# Designing a nanobody against a STAS domain

The target is a STAS domain-containing protein from Planctomycetaceae, and the sequence used here may be just one domain of it.

Target sequence: MKTAQETFDVYQSGELCVIGFGDRDPLDISVPDCQDELNRLIEKTGGKALAVDMTGLKLIASGMLGLLASLNRDGVRVMLFNPSEDILEVLDITNLNQLISTHTVEV

The binder is a nanobody of 113 residues. Both chains are numbered sequentially, so the nanobody's positions follow no antibody numbering scheme.

Starting nanobody: DVQLVESGGGLVQPGGSLRLSCAASESIAGIFRMAWYRQGPGEQRELVAVILGPGPTFYADSVKGRFTISRDNAKNMVYLLMSNLRPEDTAVYYCNRINREPWGQGTQVTVSS

Predicted starting complex, target first:
Amino acid sequence: MKTAQETFDVYQSGELCVIGFGDRDPLDISVPDCQDELNRLIEKTGGKALAVDMTGLKLIASGMLGLLASLNRDGVRVMLFNPSEDILEVLDITNLNQLISTHTVEV
Amino acid sequence: DVQLVESGGGLVQPGGSLRLSCAASESIAGIFRMAWYRQGPGEQRELVAVILGPGPTFYADSVKGRFTISRDNAKNMVYLLMSNLRPEDTAVYYCNRINREPWGQGTQVTVSS
Repeated sequence: MKTAQETFDVYQSGELCVIGFGDRDPLDISVPDCQDELNRLIEKTGGKALAVDMTGLKLIASGMLGLLASLNRDGVRVMLFNPSEDILEVLDITNLNQLISTHTVEV
Repeated sequence: DVQLVESGGGLVQPGGSLRLSCAASESIAGIFRMAWYRQGPGEQRELVAVILGPGPTFYADSVKGRFTISRDNAKNMVYLLMSNLRPEDTAVYYCNRINREPWGQGTQVTVSS
């Protein structure tokens, strides 16, 4: 059964899961709810990698970065599409850029 | 707000094909994410296909390999080519910028013998 609330949109599922937050304000997203939803998605699909569409997002909550790092610790390769320069700087300052890869999708 | 009008739905036999169209009231050239959703009877609306900018596309597992999303920025159109249709593809299909109001009326696709 699908959850009644969704903190993200699933673009693709499988060994590679691709998600995005759309126009949701990532600072307003419940990190515990997102964690539960991501865990369910990965368990259901057997996903080994997660790509997150960050296009248009200027900021990200520190708890969200912690969630992504915890998925990496659990063996899920995490990558971000089109992170802003501010998000890239946060990844660098926190040293999460060593765990989380980034990619630019052409316009 | 950008108004989106879906069309091209209809009744089709299993194994058949349809192409859905989404006409935008304004230029979509600056809109990075475009998507198709569907809502079957008694179900929540679900994302079916996404196109990011000029190229990368993603699909729900249930339609992967059978559906193709595309866009034509010059015509302000987004398309969903559906092939090898199954009864479970029966739904109202919506075009959207990913969870943004307003939603259009959608276009009904019915796959039945």

The site on the target takes in strand residues D9, V10, Y11, Q12, V18, D53 and F81, loop residues S13, G22, D23, T55 and N82, and the end of the chain, V105, E106 and V107. It offers a mixture of acidic, polar and hydrophobic groups.

All structures and binding outcomes described here come from computation, and none has been measured. Each candidate carries one replacement in the nanobody and is compared with the reference, meaning the best design up to that point.

## The three loops, from T55 to the strand around Y11

What happens when F32V exchanges an aromatic ring in CDR1 for a small branched side chain? The candidate is expected to be a stronger binder. F32 rests against the target's T55 and V105, whereas valine keeps T55 and touches V107 in place of V105. A compact hydrophobic group may fit more comfortably beside the end of the target chain. F32V is carried forward in the new reference.

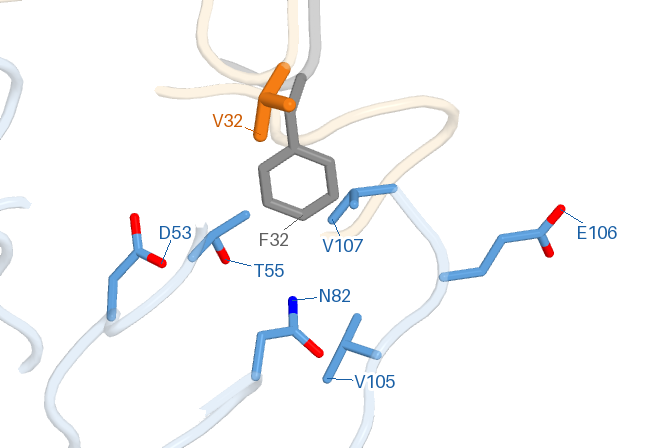
F32V near the target's T55, V105 and V107, with the old side chain in gray, the new one in orange and target residues in blue. Throughout, dashed lines are the polar contacts of just the one model drawn; the text goes by what most predictions agree on, which may be fewer bonds.

Does it matter if I98V takes one carbon off a CDR3 side chain? Predicted affinity stays about level. Isoleucine lies against the target's D9 and Y11, while valine reaches only D9, and the neighboring binder residue N99 loses its hydrogen bond to D9. Those lost contacts seem to contribute little on balance. The reference keeps its isoleucine.

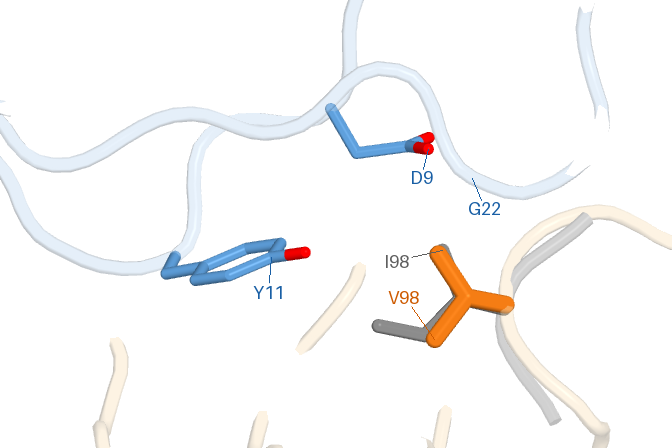
I98V with the target's D9, Y11 and G22.

How does CDR2 respond to the larger side chain of L52F? This candidate underperforms badly in silico. In the reference, L52 nestles against the target's F81, but with phenylalanine the complex can no longer be modelled with confidence. Two aromatic rings can pack well together if there is room, and here the broad, rigid ring may not fit the space that leucine occupies.

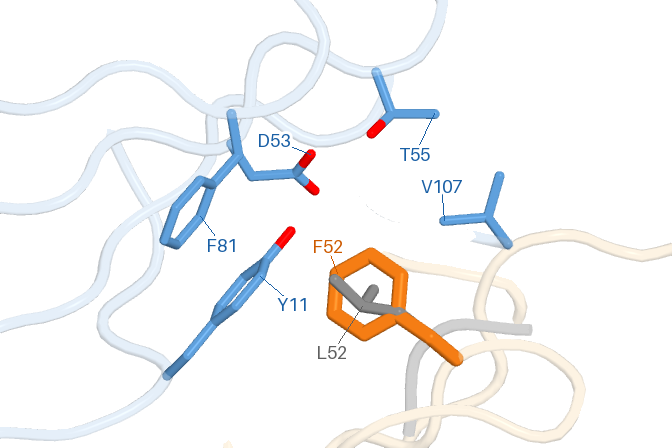
L52F among the target's Y11, D53, T55, F81 and V107.

What about F58K, which turns a CDR2 ring into a flexible, charged chain? Predicted affinity falls sharply. F58 covers the target's Y11, Q12 and V18, and the lysine variant has no reliable binding position. A plausible reading is that this largely nonpolar patch needs a broad hydrophobic partner. Lysine offers a thin chain and a charge that is costly to remove from water.

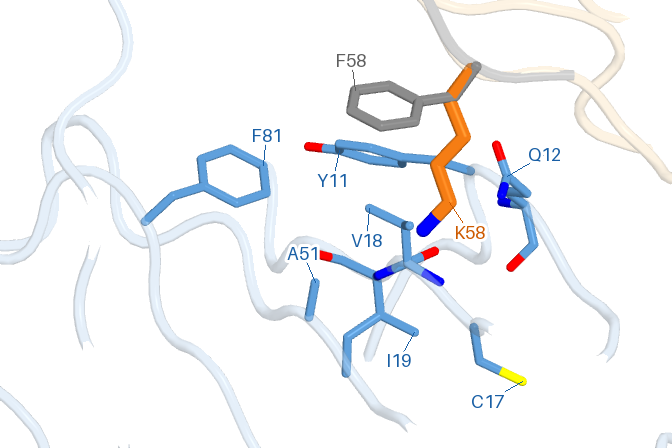
F58K overlaid on the earlier design's pose, beside the target's Y11, Q12, V18 and F81.

## The surface around D53, Y11 and D9

Where does R33Y, an arginine-to-tyrosine replacement in CDR1, leave the design? It is expected to be a much weaker binder. R33 forms a salt bridge with the target's D53 and a hydrogen bond to the backbone of T55. Tyrosine is large and can donate a hydrogen bond, but it has no positive charge to offer the aspartate. How this variant would sit on the target is uncertain.

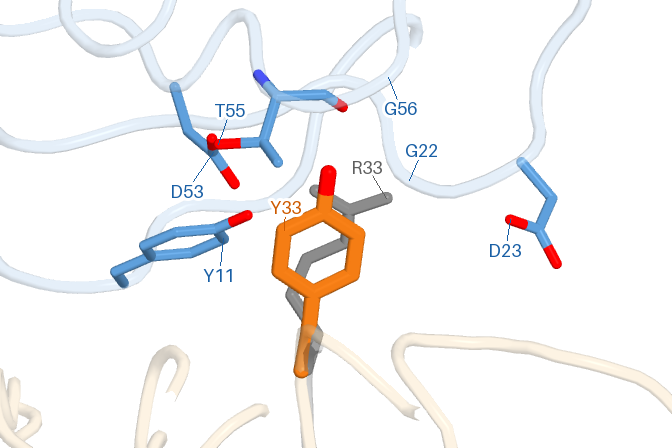
R33Y overlaid on the earlier design's pose, near the target's Y11, D23, D53 and T55.

And if the same position becomes small and hydrophobic, as in R33V? Again the computed affinity drops steeply. Valine's side chain can make neither the salt bridge to the target's D53 nor the hydrogen bond to T55, and no dependable complex emerges. Since a large and a small neutral residue fare alike, arginine's charge and reach are probably what this position needs.

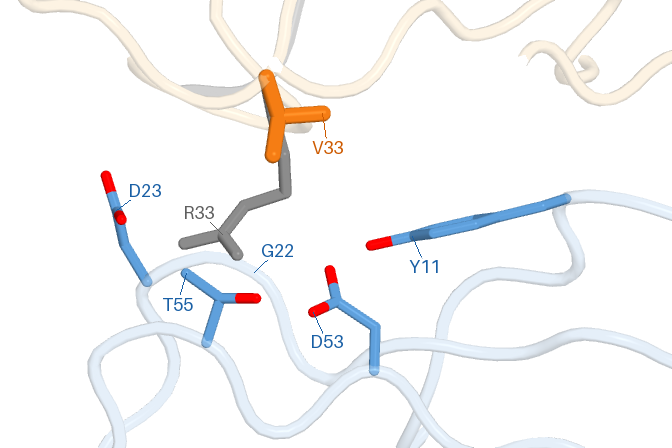
R33V overlaid on the earlier design's pose, with the target's G22, D23, D53 and T55.

What does F58L do, keeping the position hydrophobic but no longer aromatic? The candidate underperforms in silico by a wide margin. The ring that spans the target's Y11, Q12 and V18 is gone, and the model cannot place the nanobody with any certainty. Lysine's charge is therefore unlikely to be the whole explanation for the earlier result. The size and flat face of phenylalanine appear to matter too.

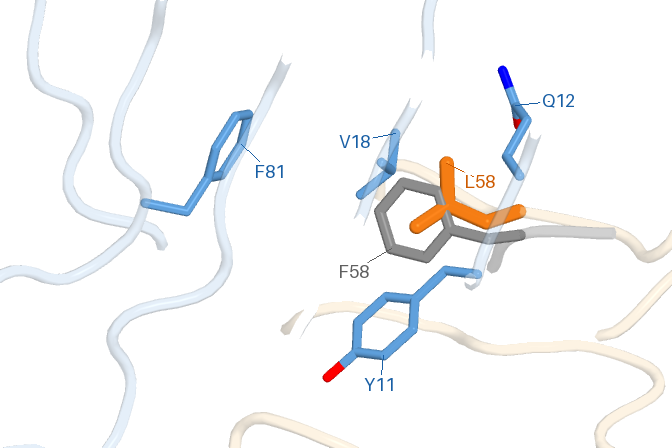
F58L beside the target's Y11, Q12, V18 and F81.

What follows when I98G removes a CDR3 side chain altogether? This candidate outperforms the reference in silico. Isoleucine's packing against the target's D9 and Y11 gives way to a backbone-to-backbone hydrogen bond between G98 and the target's D23. Other contacts shift as well: the binder's R33 now touches G22, its Y37 hydrogen-bonds to D9 while N99 stops doing so, and its L52 moves from F81 to D53.

Glycine allows backbone angles that other residues resist, so it may let the loop settle differently against the target. That would also explain why valine, which is branched and restrictive like isoleucine, makes little difference. The reference is now F32V+I98G.

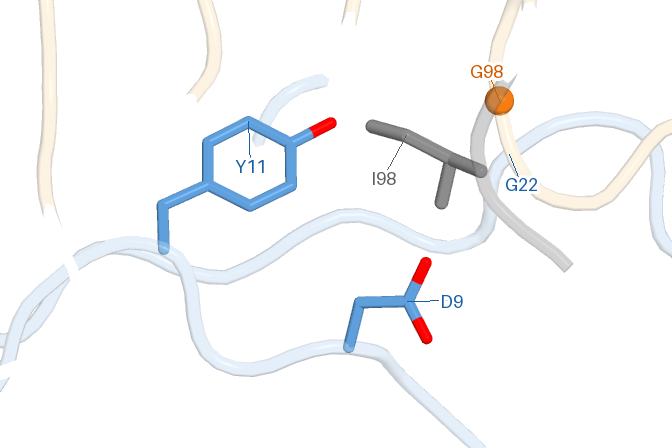
I98G with the target's D9, Y11 and G22.

## CDR2 and the edge of CDR1

How much can L52I change, given that the two residues are isomers? Predicted affinity falls a long way. Leucine in the current reference lies against the target's D53, whereas isoleucine contacts V105. The two have about the same volume, but isoleucine branches right next to the backbone. Taken with L52F, this suggests that position 52 depends on leucine's particular shape as well as its hydrophobicity.

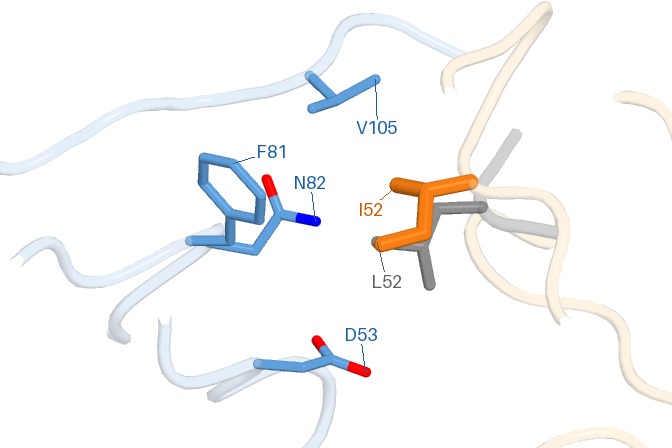
L52I among the target's D53, F81, N82 and V105.

What comes of shortening a CDR1 side chain with I31A? The candidate is expected to be a far weaker binder. I31 only grazes the target's V107, and alanine makes no consistent contact with the target. So small a difference does not explain so large a loss. Isoleucine may help hold the loop in shape, although that is conjecture.

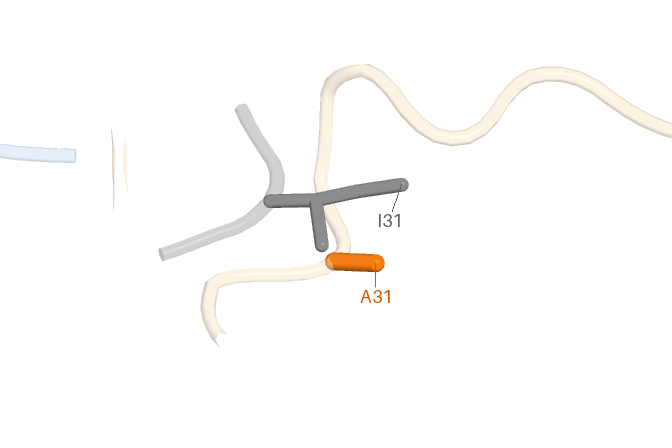
I31A, with no target residue near enough to be drawn.

How does F58L fare now that the reference includes I98G? Once more it underperforms heavily in silico. F58 still lies across the target's Y11, Q12 and V18, and leucine again leaves the binding position unresolved. Seeing the same result in two backgrounds strengthens the inference that this patch favors an aromatic ring.

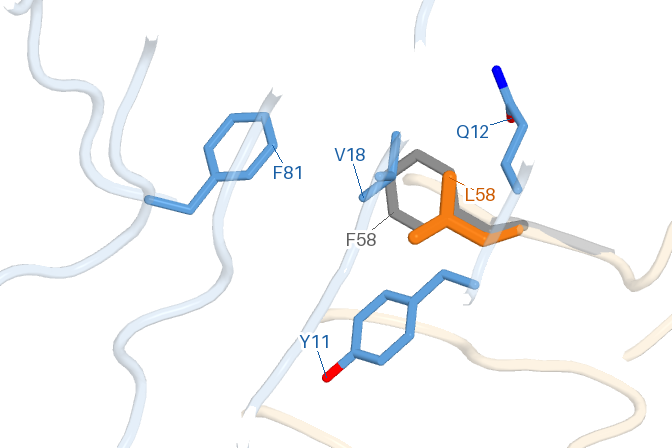
F58L overlaid on the earlier design's pose, with the target's Y11, Q12, V18 and F81.

Now consider V50G: what does glycine do at this CDR2 position? Modelled affinity falls drastically. V50 presses against the target's Y11, and without its side chain no trustworthy arrangement of the two proteins is found. Glycine probably leaves a gap beside the tyrosine ring and may also loosen the binder's own strand. The benefit of glycine at position 98 does not transfer to this position.

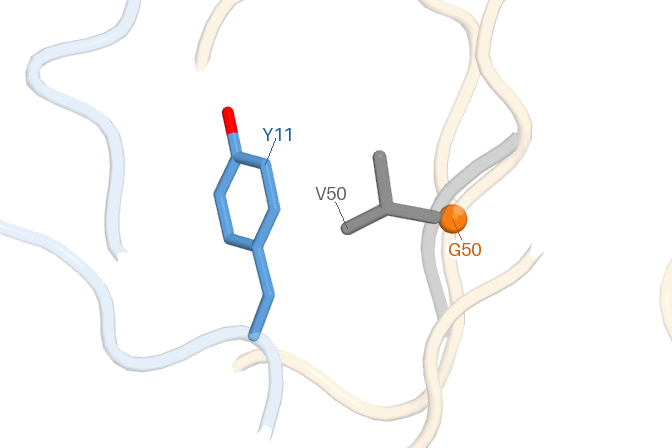
V50G overlaid on the earlier design's pose, next to the target's Y11.

## The D23 loop and the backbone of Y11

What is the effect of R100N, which leaves a CDR3 residue polar but uncharged? It is expected to be a much weaker binder. R100 both packs against the target's D23 and forms a salt bridge with it, while the asparagine variant cannot be positioned confidently. An amide can make hydrogen bonds, but it is shorter than arginine and cannot balance a negative charge, which likely accounts for the loss.

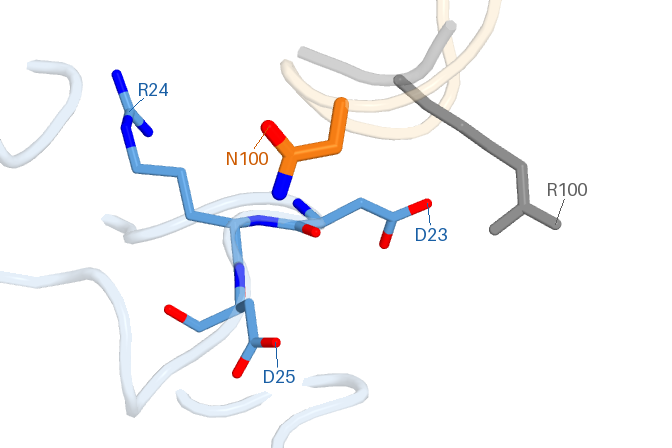
R100N overlaid on the earlier design's pose, near the target's D23, R24 and D25.

What changes when Y59F removes a hydroxyl group in CDR2? The candidate performs about the same as the reference in silico. Tyrosine and phenylalanine make the same backbone-to-backbone hydrogen bond with the target's Y11, an interaction that needs no hydroxyl. Elsewhere the binder's E46 picks up a contact with K2 and its P54 loses one with V107, with no clear net effect. The reference retains Y59.

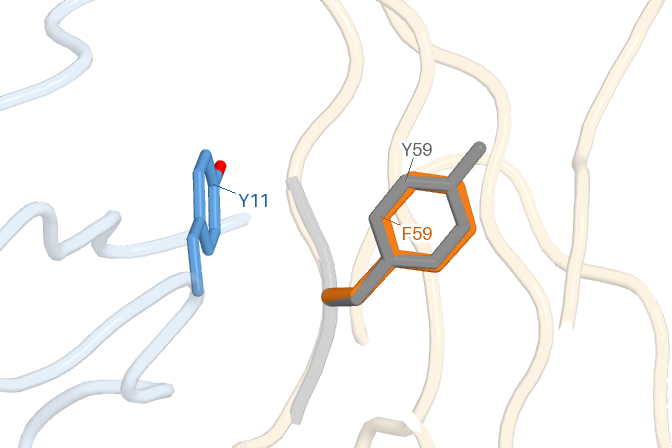
Y59F beside the target's Y11.

And what of R100S, with a still smaller polar side chain? Predicted affinity falls severely. In place of arginine's packing and salt bridge with the target's D23, serine has no lasting contact with the target. Both neutral replacements point the same way: position 100 seems to need a long, positively charged side chain.

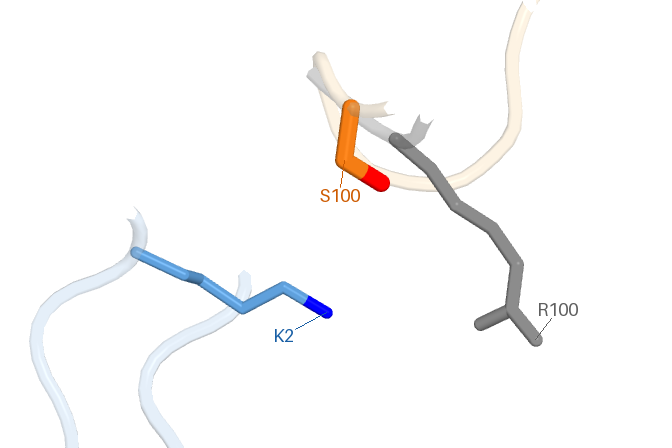
R100S, with the old binder overlaid on the new pose and the target's K2 drawn.

## The end of the target chain

What happens when G53R puts an arginine into the CDR2 loop? The candidate underperforms greatly in silico. The binder's G53 just brushes the target's V105, E106 and V107, and the arginine variant yields no convincing complex. A positive charge near a glutamate looks attractive on paper, but there may be no room for a side chain here, or the loop may need a backbone conformation that favors glycine.

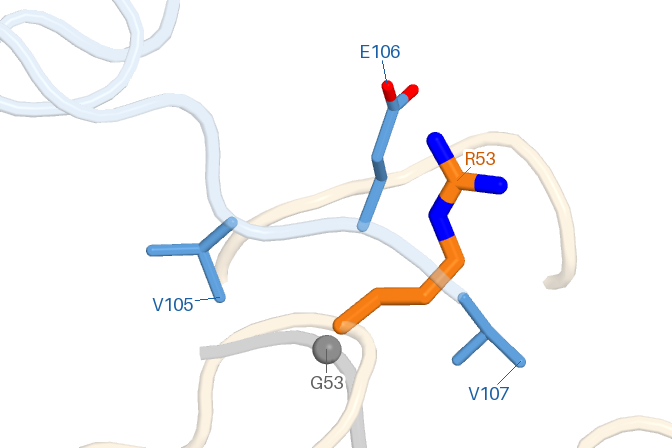
G53R near the target's V105, E106 and V107.

How does V32L, one carbon larger than the current residue, compare? It is expected to be a far weaker binder. V32 sits against the target's T55 and V107, but with leucine the placement of the nanobody becomes uncertain. Size alone cannot explain this, because the starting design accommodates the larger phenylalanine. Valine's shape may suit the spot especially well, and the intervening I98G may have altered what fits.

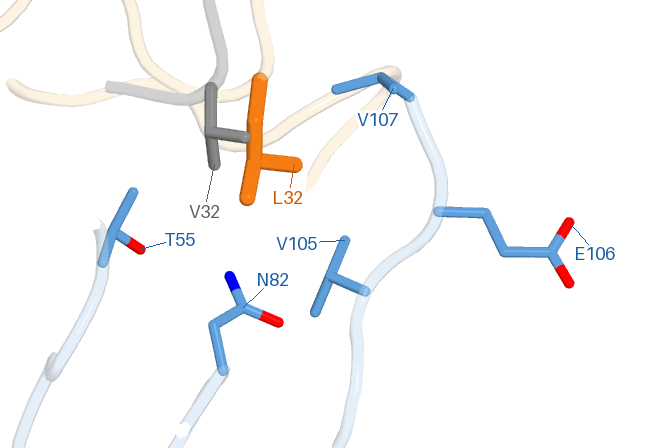
V32L among the target's T55, N82, V105, E106 and V107.

What does P54R bring, exchanging a CDR2 proline for arginine? Predicted affinity rises. Proline packs against the target's V107. Arginine keeps that contact and adds a backbone-to-backbone hydrogen bond with E106 and a hydrogen bond to the backbone of V107. Nearby, the binder's L52 gains contacts with F81 and V105, and its P56 with F81, although Y37 loses its hydrogen bond to D9.

No salt bridge with E106 appears, so simple charge pairing is not the evident cause. Proline lacks a backbone NH and restricts the chain, and replacing it may let the loop line up with the target's last residues. P54R joins the reference.

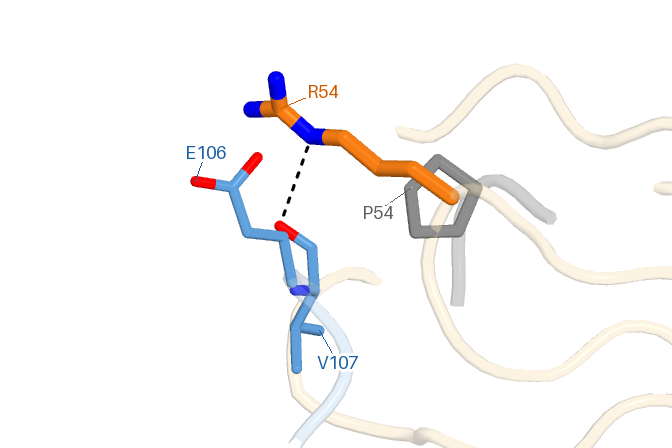
P54R with the target's E106 and V107.

## The assembled interface

The best design overall is F32V+I98G+P54R. It is expected to be a much stronger binder than the starting nanobody, and its interface is modelled with confidence.

Final nanobody: DVQLVESGGGLVQPGGSLRLSCAASESIAGIVRMAWYRQGPGEQRELVAVILGRGPTFYADSVKGRFTISRDNAKNMVYLLMSNLRPEDTAVYYCNRGNREPWGQGTQVTVSS

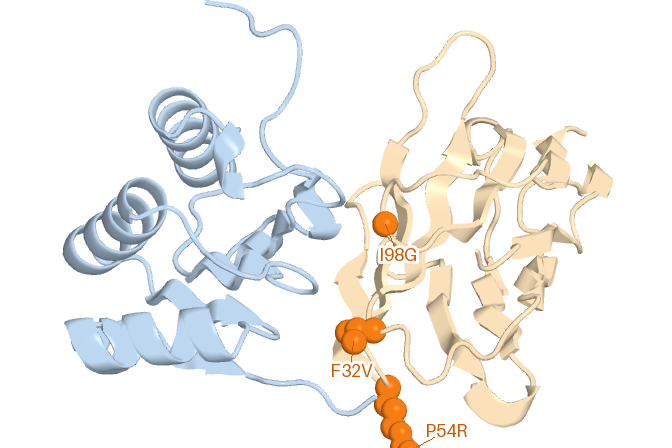
The whole final complex, with the target in pale blue, the nanobody in pale orange and the side chains that differ from the start as orange spheres.

The predictions favor a binder that meets two of the target's aspartates with arginines, R33 for D53 and R100 for D23. They also favor closely fitted hydrophobic cover between them and along the strands: V50 against Y11, an aromatic F58 across Y11, Q12, V18 and F81, and leucine at position 52 against D53, F81 and V105. The binder's L47 on Y11, P56 on F81 and V105, and D61 hydrogen-bonded to S13 complete this surface, though they are not varied here.

Around those residues, the models prefer a compact valine at position 32 beside T55, glycine at 98, and arginine in place of proline at 54, where it can hydrogen-bond to the backbone of E106 and V107. They argue against neutralizing R33 or R100, removing the ring at 58, stripping the side chain from 50, or reshaping 52. They also disfavor leucine at 32, alanine at 31 and arginine at 53, even though the original residues at the last two positions hardly reach the target.